Researcher: The target is a halobacterial output domain-containing protein: MSDCRGSANPPQSTKVVEAVADELDVDPTDLEIPLTEVIDSDALDALLKGQDRSSSIRFSYYGYQVVVKGNGQVVLTENT

The starting minibinder, of 87 residues, is: SNRLEKLLKELAELANEENPKPEKIQEKAKEVADEMKRVAKELGKETDEIKTNIISLEKLIDGIPKYHIDGESIVNLMAYVIKLILN

Predicted structure:
Amino acid sequence: MSDCRGSANPPQSTKVVEAVADELDVDPTDLEIPLTEVIDSDALDALLKGQDRSSSIRFSYYGYQVVVKGNGQVVLTENT
Amino acid sequence: SNRLEKLLKELAELANEENPKPEKIQEKAKEVADEMKRVAKELGKETDEIKTNIISLEKLIDGIPKYHIDGESIVNLMAYVIKLILN
């Protein structure tokens, strides 16, 4: 399969959606609650864009504690 | 700047309580953001970068009680932008 742009580094908000969908074993398009209803995804991306790797945002989404780091890493743990 | 540091410390204390109260964290975070805007204007630091960061912080603050955004995360992000303003 050809890729016109190659592998781009997706925004942190996209990485969150993909990580949650993967943990739920569903297609990202099947998530009934979009990320934008849980957190302002443009604000999340803007704040993390200029920050170093020590910065992070933690919030709840789909029953997970989501930690998004300034380096782009996404970590999920269960809220329970 | 003394008020800004005091407000940020108060926010950090609220975020680090054993049972944090999201509404109090949100209220204090709004006070910090307002003071950040005042100080940025006073110091002539109203760059596009700083204005964009403050607006983005305000959007995240609006979500604190509803979407369980962690208050300590807000403190750390605000501390970074405060450093930009005061530098």
């Amino acid at each position: 399969m050809s890729d016109c742009r190659g592998s781009a580094n997706p925004p942190q908000s996209t990485k969150v959606v993909e990580a949650v969908a993967d943990e739920l074993d569903v297609d990202p398009t099947d998530l009934e609650i979009p990320l934008t209803e849980v957190i302002d995804s443009d604000a999340l991306d803007a704040l993390l864009k200029g920050q170093d790797r020590s910065s992070s945002i933690r919030f709840s989404y789909y029953g997970y504690q989501v930690v998004v780091k300034g380096n782009g890493q996404v970590v999920l743990t269960e809220n329970t | 700047s003394n008020r800004l540091e005091k407000l940020l410390k108060e926010l950090a204390e609220l975020a680090n309580e054993e049972n944090p109260k999201p509404e109090k964290i949100q209220e204090k975070a709004k006070e910090v953001a307002d003071e950040m805007k005042r100080v940025a204007k006073e110091l002539g630091k109203e760059t596009d970068e700083i204005k964009t960061n403050i607006i983005s912080l305000e959007k995240l603050i609006d979500g604190i009680p509803k979407y369980h955004i962690d208050g300590e995360s807000i403190v750390n992000l605000m501390a970074y932008v405060i450093k930009l303003i005061l530098n």

Where does it sit?

Modeller: Against the target's helical residues E37, V38, A43 and L47, loop residues I39, D40 and Q51, and the strand around I57 to S60. The binder uses helix 3, helix 4 and the loop between them. Every structure and outcome here is computed, not measured. Each step mutates the reference, meaning the best binder so far.

Researcher: What is the predicted outcome of K59W?

Modeller: Reduced binding. Binder K59, on helix 3, lies against target D40 and A43. Tryptophan adds bulk and removes a positive charge beside an acid, which may explain it, though the variant has no reliable pose.

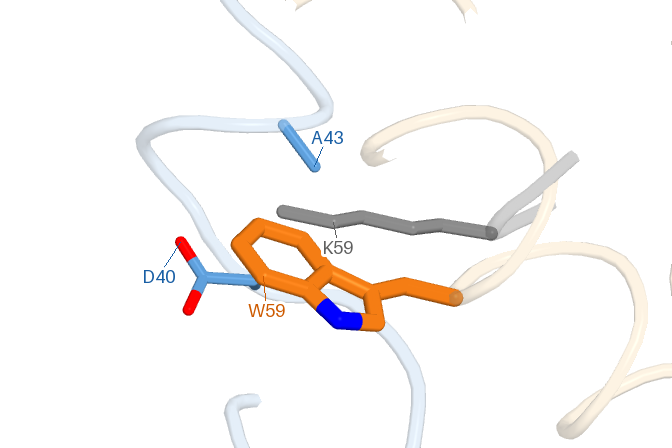
K59W near target D40 and A43, with the old side chain gray, the new orange and target residues blue. In every panel, a dashed line is a polar contact in that particular model; the description keeps to bonds found in a majority of the models.

Researcher: After A79G/Y80K, does predicted binding go down?

Modeller: Yes. On helix 4, binder Y80 rests on target Q51, while A79 makes no steady contact. Glycine can destabilize a helix, but the placement is uncertain and neither mutation can be singled out.

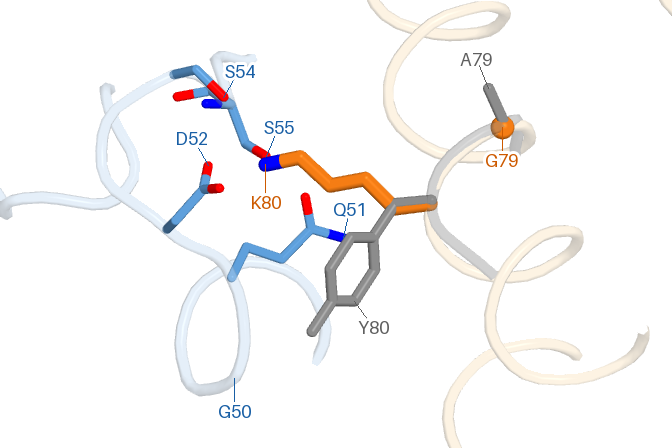
A79G/Y80K overlaid on the reference pose, near target Q51, S54 and S55.

Researcher: Should N53Y/L60Q/D70I be avoided?

Modeller: Yes, predicted binding drops sharply, with no trustworthy pose. Binder N53 touches target L47, L60 covers target I39, A43 and L47, and D70 pairs backbones with target R58. Losing both a hydrophobic side chain and an acid beside arginine could be costly.

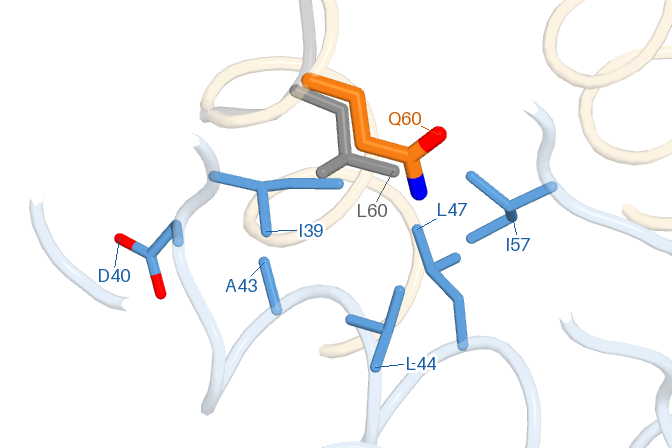
L60Q overlaid on the reference pose, near target I39, A43 and L47.

Researcher: In the model, does K59L/I69L/D70N tighten or loosen the complex?

Modeller: It loosens it greatly, leaving the pose unresolved. Binder loop residue I69 normally meets target I39. These mutations reshape that contact and remove the charges facing target D40 and R58; any could contribute.

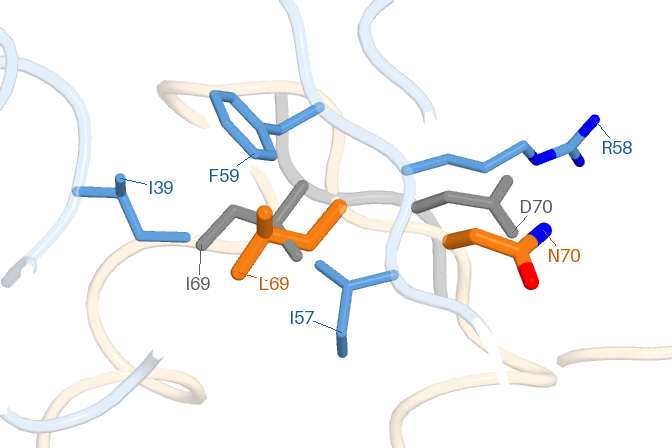
I69L/D70N near target I39, I57, R58 and F59.

Researcher: Does L77N/Y80K leave the target more firmly bound?

Modeller: Yes, more firmly in the prediction, and it becomes the reference. On helix 4, binder L77 leans on target I57, whereas N77 touches target L47 and hydrogen-bonds to the backbone of target S56. Binder K80 trades target Q51 for hydrogen bonds to target S54 and S55, while binder L60 loses target L47. Polar groups seem to suit this strand edge and loop, although Y80K fares differently alongside A79G.

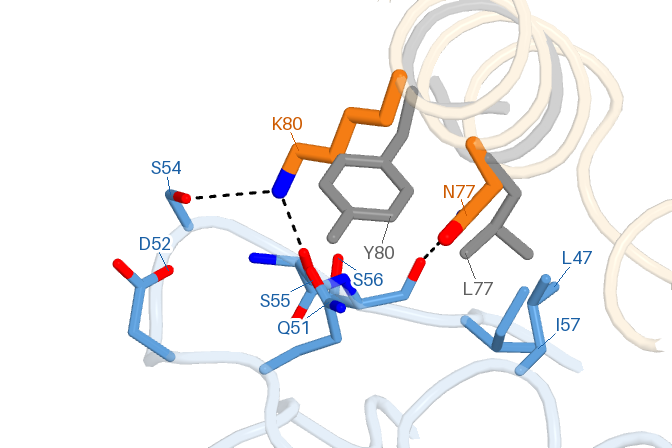
L77N/Y80K near target L47, Q51 and S54 to I57.

Researcher: How would N53R change the interaction?

Modeller: It is predicted to strengthen it, so we keep it. On helix 3, binder N53 only touches target L47. Arginine also hydrogen-bonds to that residue's backbone and reaches target Q51, so its length probably helps. Binder K80 still touches target S55 but loses that hydrogen bond.

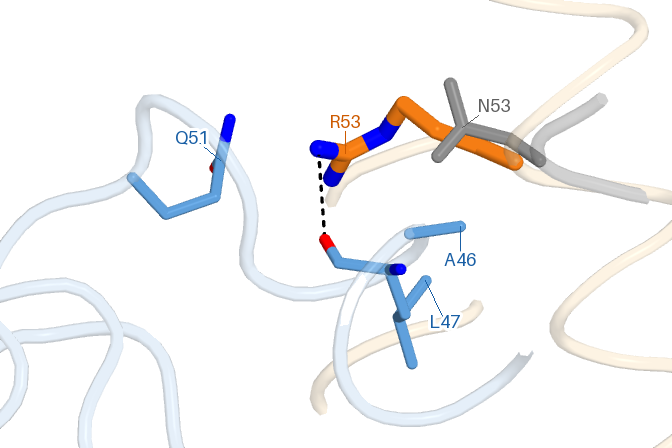
N53R near target A46, L47 and Q51.

Researcher: What outcome is expected for S56D/L57P?

Modeller: A large reduction, with no dependable pose. Binder S56 faces target A43 and L47, and binder L57 also meets that leucine. Aspartate would put charge against a nonpolar surface, and proline probably disrupts helix 3.

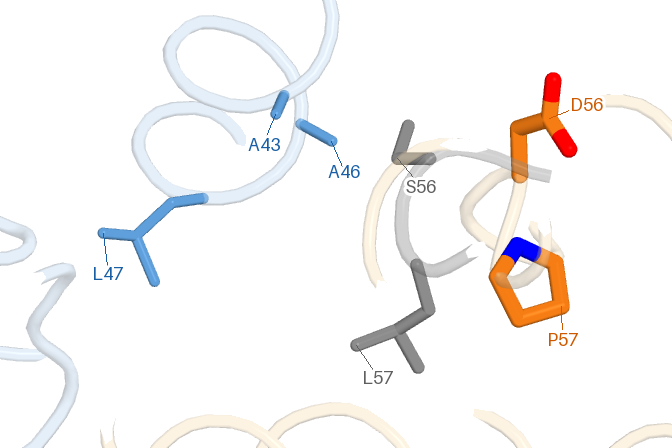
S56D/L57P near target A43, A46 and L47.

Researcher: Does modelled binding fall after Y67M/S73F/K80N?

Modeller: Yes, steeply, and the placement becomes uncertain. Binder Y67 lies on target E37 and V38. Binder S73 touches target I57 and hydrogen-bonds to the backbone of target R58, which phenylalanine's side chain cannot do. Asparagine at binder position 80 may also fall short of target S54.

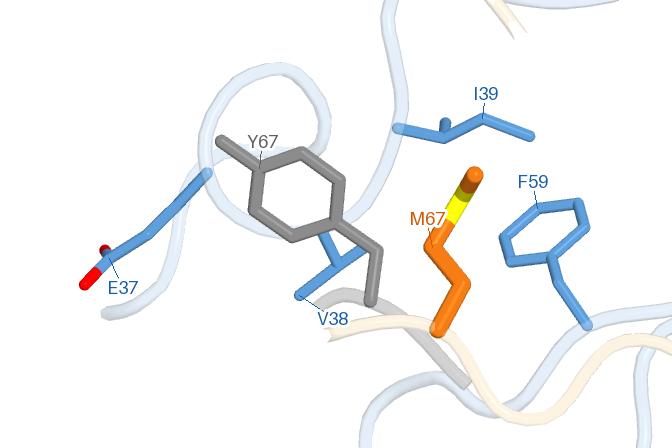
Y67M overlaid on the reference pose, near target E37, V38 and I39.

Researcher: Is L57Q/L60R/N77L one to avoid?

Modeller: Yes, predicted binding is far weaker, without a credible pose. The binder leucines covering target I39, A43 and L47 turn polar, while position 77 loses the amide suited to the target backbone. Both regions plausibly suffer.

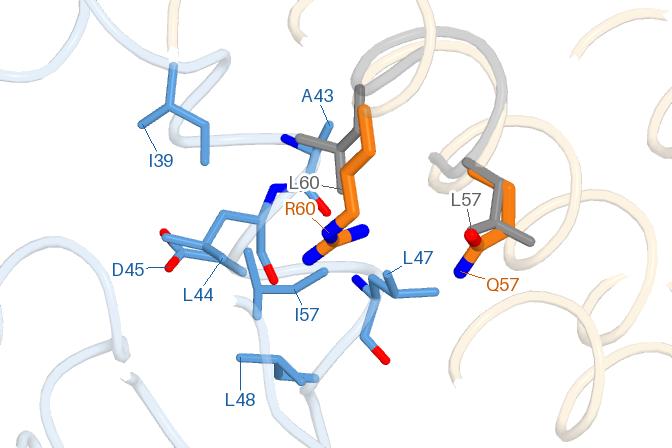
L57Q/L60R overlaid on the reference pose, near target I39, A43 and L47.

Researcher: Does L57Q/D70Q/N77M tighten or loosen the modelled complex?

Modeller: It loosens it considerably, and no pose is convincing. The binder gives up a leucine against target L47, an acid beside target R58 and the amide near target S56. Their separate costs are unknown.

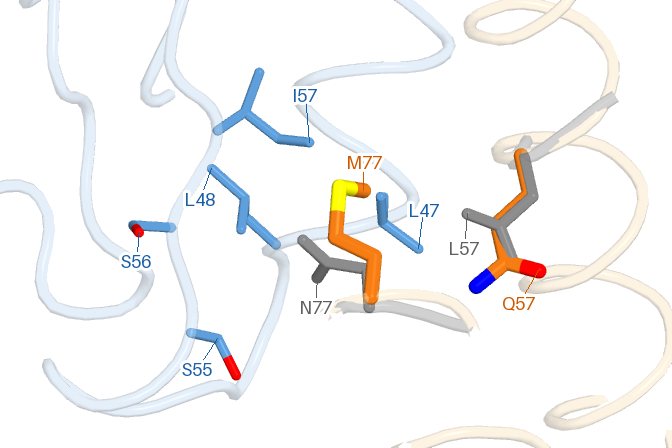
L57Q/N77M overlaid on the reference pose, near target L47, S56 and I57.

Researcher: Is the target held more firmly with L60F/Y67H/E72A?

Modeller: No, far less firmly in the prediction, with the pose in doubt. Phenylalanine may crowd target I39 and A43, and histidine offers target V38 a smaller, more polar ring. Binder E72 has no steady contact to lose.

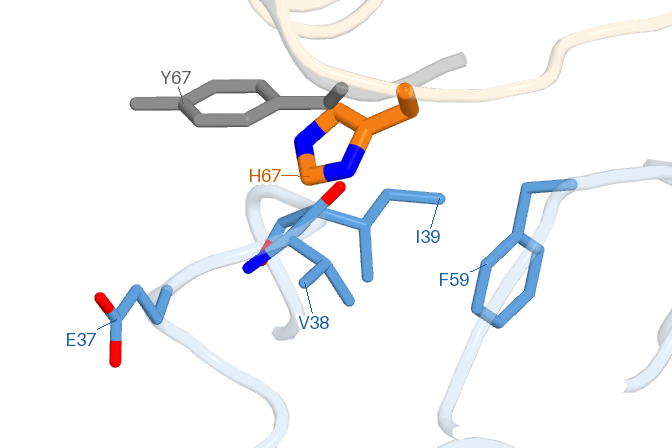
Y67H overlaid on the reference pose, near target E37, V38 and I39.

Researcher: How would D62E affect the interaction?

Modeller: It likely wouldn't change predicted binding, so the reference stays. This helix 3 position keeps its charge, and neither side chain steadily touches the target.

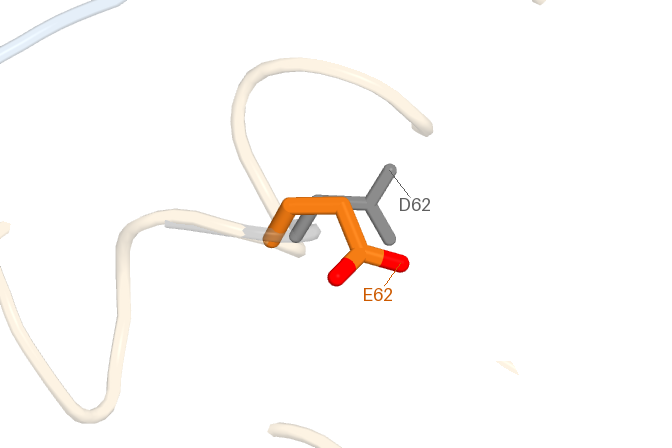
D62E, with no target residue close enough to draw.

Researcher: What is the computed outcome of K9R/S56A/L84A?

Modeller: An improvement, and all three carry forward. Binder A56 keeps serine's contacts with target A43 and L47 and adds target A46; a methyl group plausibly suits that nonpolar patch. Positions 9 and 84, on helices 1 and 4, make no steady contact, but indirect effects remain possible. Binder Y67 shifts from target E37 to D40, K59 leaves target D40, and R53 loses its bond to the target L47 backbone.

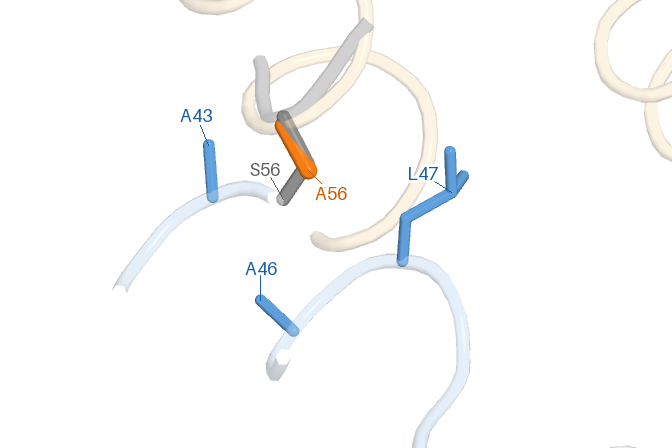
S56A near target A43, A46 and L47.

Researcher: After K59N/I69T/K80R, does predicted binding decline?

Modeller: Yes, greatly, with no reliable placement. Binder K59 meets target A43, I69 meets target I39, and K80 hydrogen-bonds to target S54. Threonine offers less hydrophobic surface, and arginine may not fit like lysine, but the cause is unresolved.

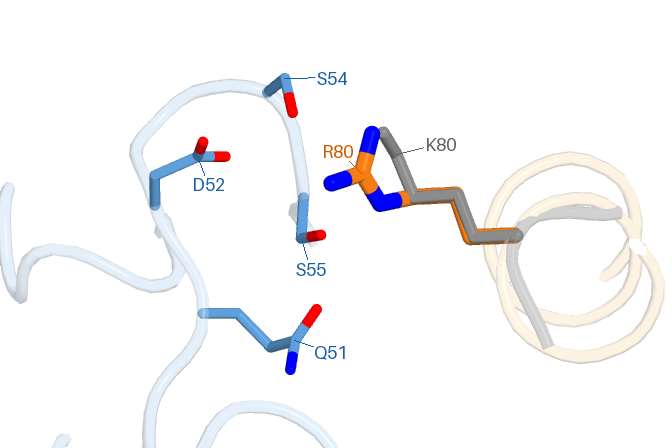
K80R overlaid on the reference pose, near target Q51, S54 and S55.

Researcher: Should I69Y/K80Q be avoided?

Modeller: Yes, predicted binding drops. Binder Y69 keeps target I39 and adds target F59. Binder Q80 hydrogen-bonds to the target S54 backbone and to S55, and Y67 regains target E37. These contacts don't explain the loss: touching more of the target is no guarantee.

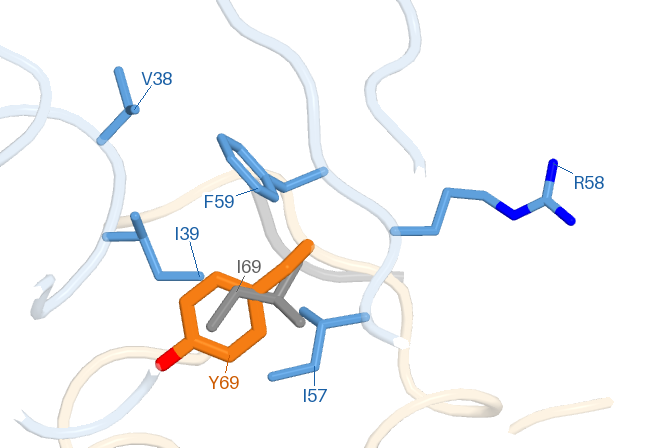
I69Y near target I39, I57, R58 and F59.

Researcher: In the model, does N77A tighten or loosen the complex?

Modeller: It loosens it greatly. Binder position 77 loses target L47 and the hydrogen bond to the target S56 backbone, forming a backbone bond to target Q51 instead. Binder R53 gains target G50 and K59 regains D40, while Y67 leaves target D40 and K80 lies less closely against S54. This lone mutation suggests the amide helps hold the binder in register.

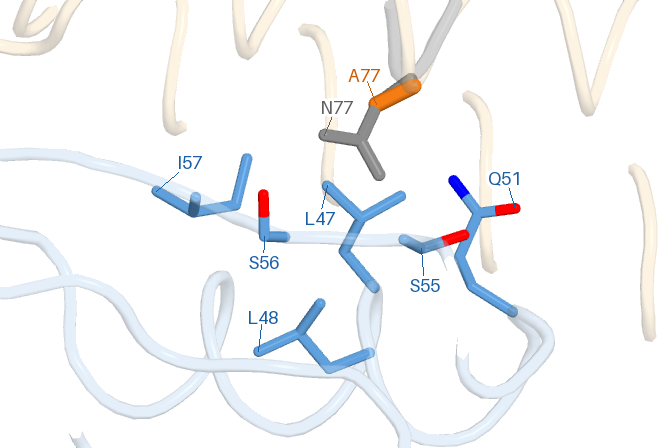
N77A near target L47, Q51, S56 and I57.

Researcher: Which design is best overall?

Modeller: The one carrying K9R/N53R/S56A/L77N/Y80K/L84A, predicted to bind far better than the start, with a confidently modelled interface: SNRLEKLLRELAELANEENPKPEKIQEKAKEVADEMKRVAKELGKETDEIKTRIIALEKLIDGIPKYHIDGESIVNNMAKVIKAILN

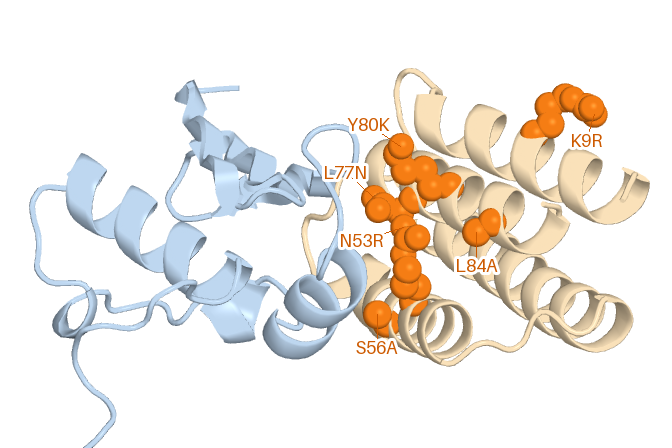
The final complex, target pale blue and binder pale orange, with side chains differing from the start as orange spheres.

Researcher: What does this target want from a binder?

Modeller: The predictions favor nonpolar cover for target I39, A43, A46 and L47, supplied by a small A56 and aliphatic L57, L60 and I69, with Y67 over target V38 to D40 and K59 beside target A43.

Along the strand and its adjoining loop, they favor hydrogen bonds: binder H68 and D70 pair backbones with target S60 and R58, small S73 and the N77 amide address the target backbone, and the long R53 and K80 reach target Q51 and S54.

Single mutations support keeping R53, N77 and K59; the other preferences rest on contacts and combined changes. The predictions argue against alanine at 77 or tryptophan at 59 and, more tentatively, against helix-breaking residues, polar or charged groups on the hydrophobic patch, bulky rings at 60, 69 or 73, and removing the acid at 70.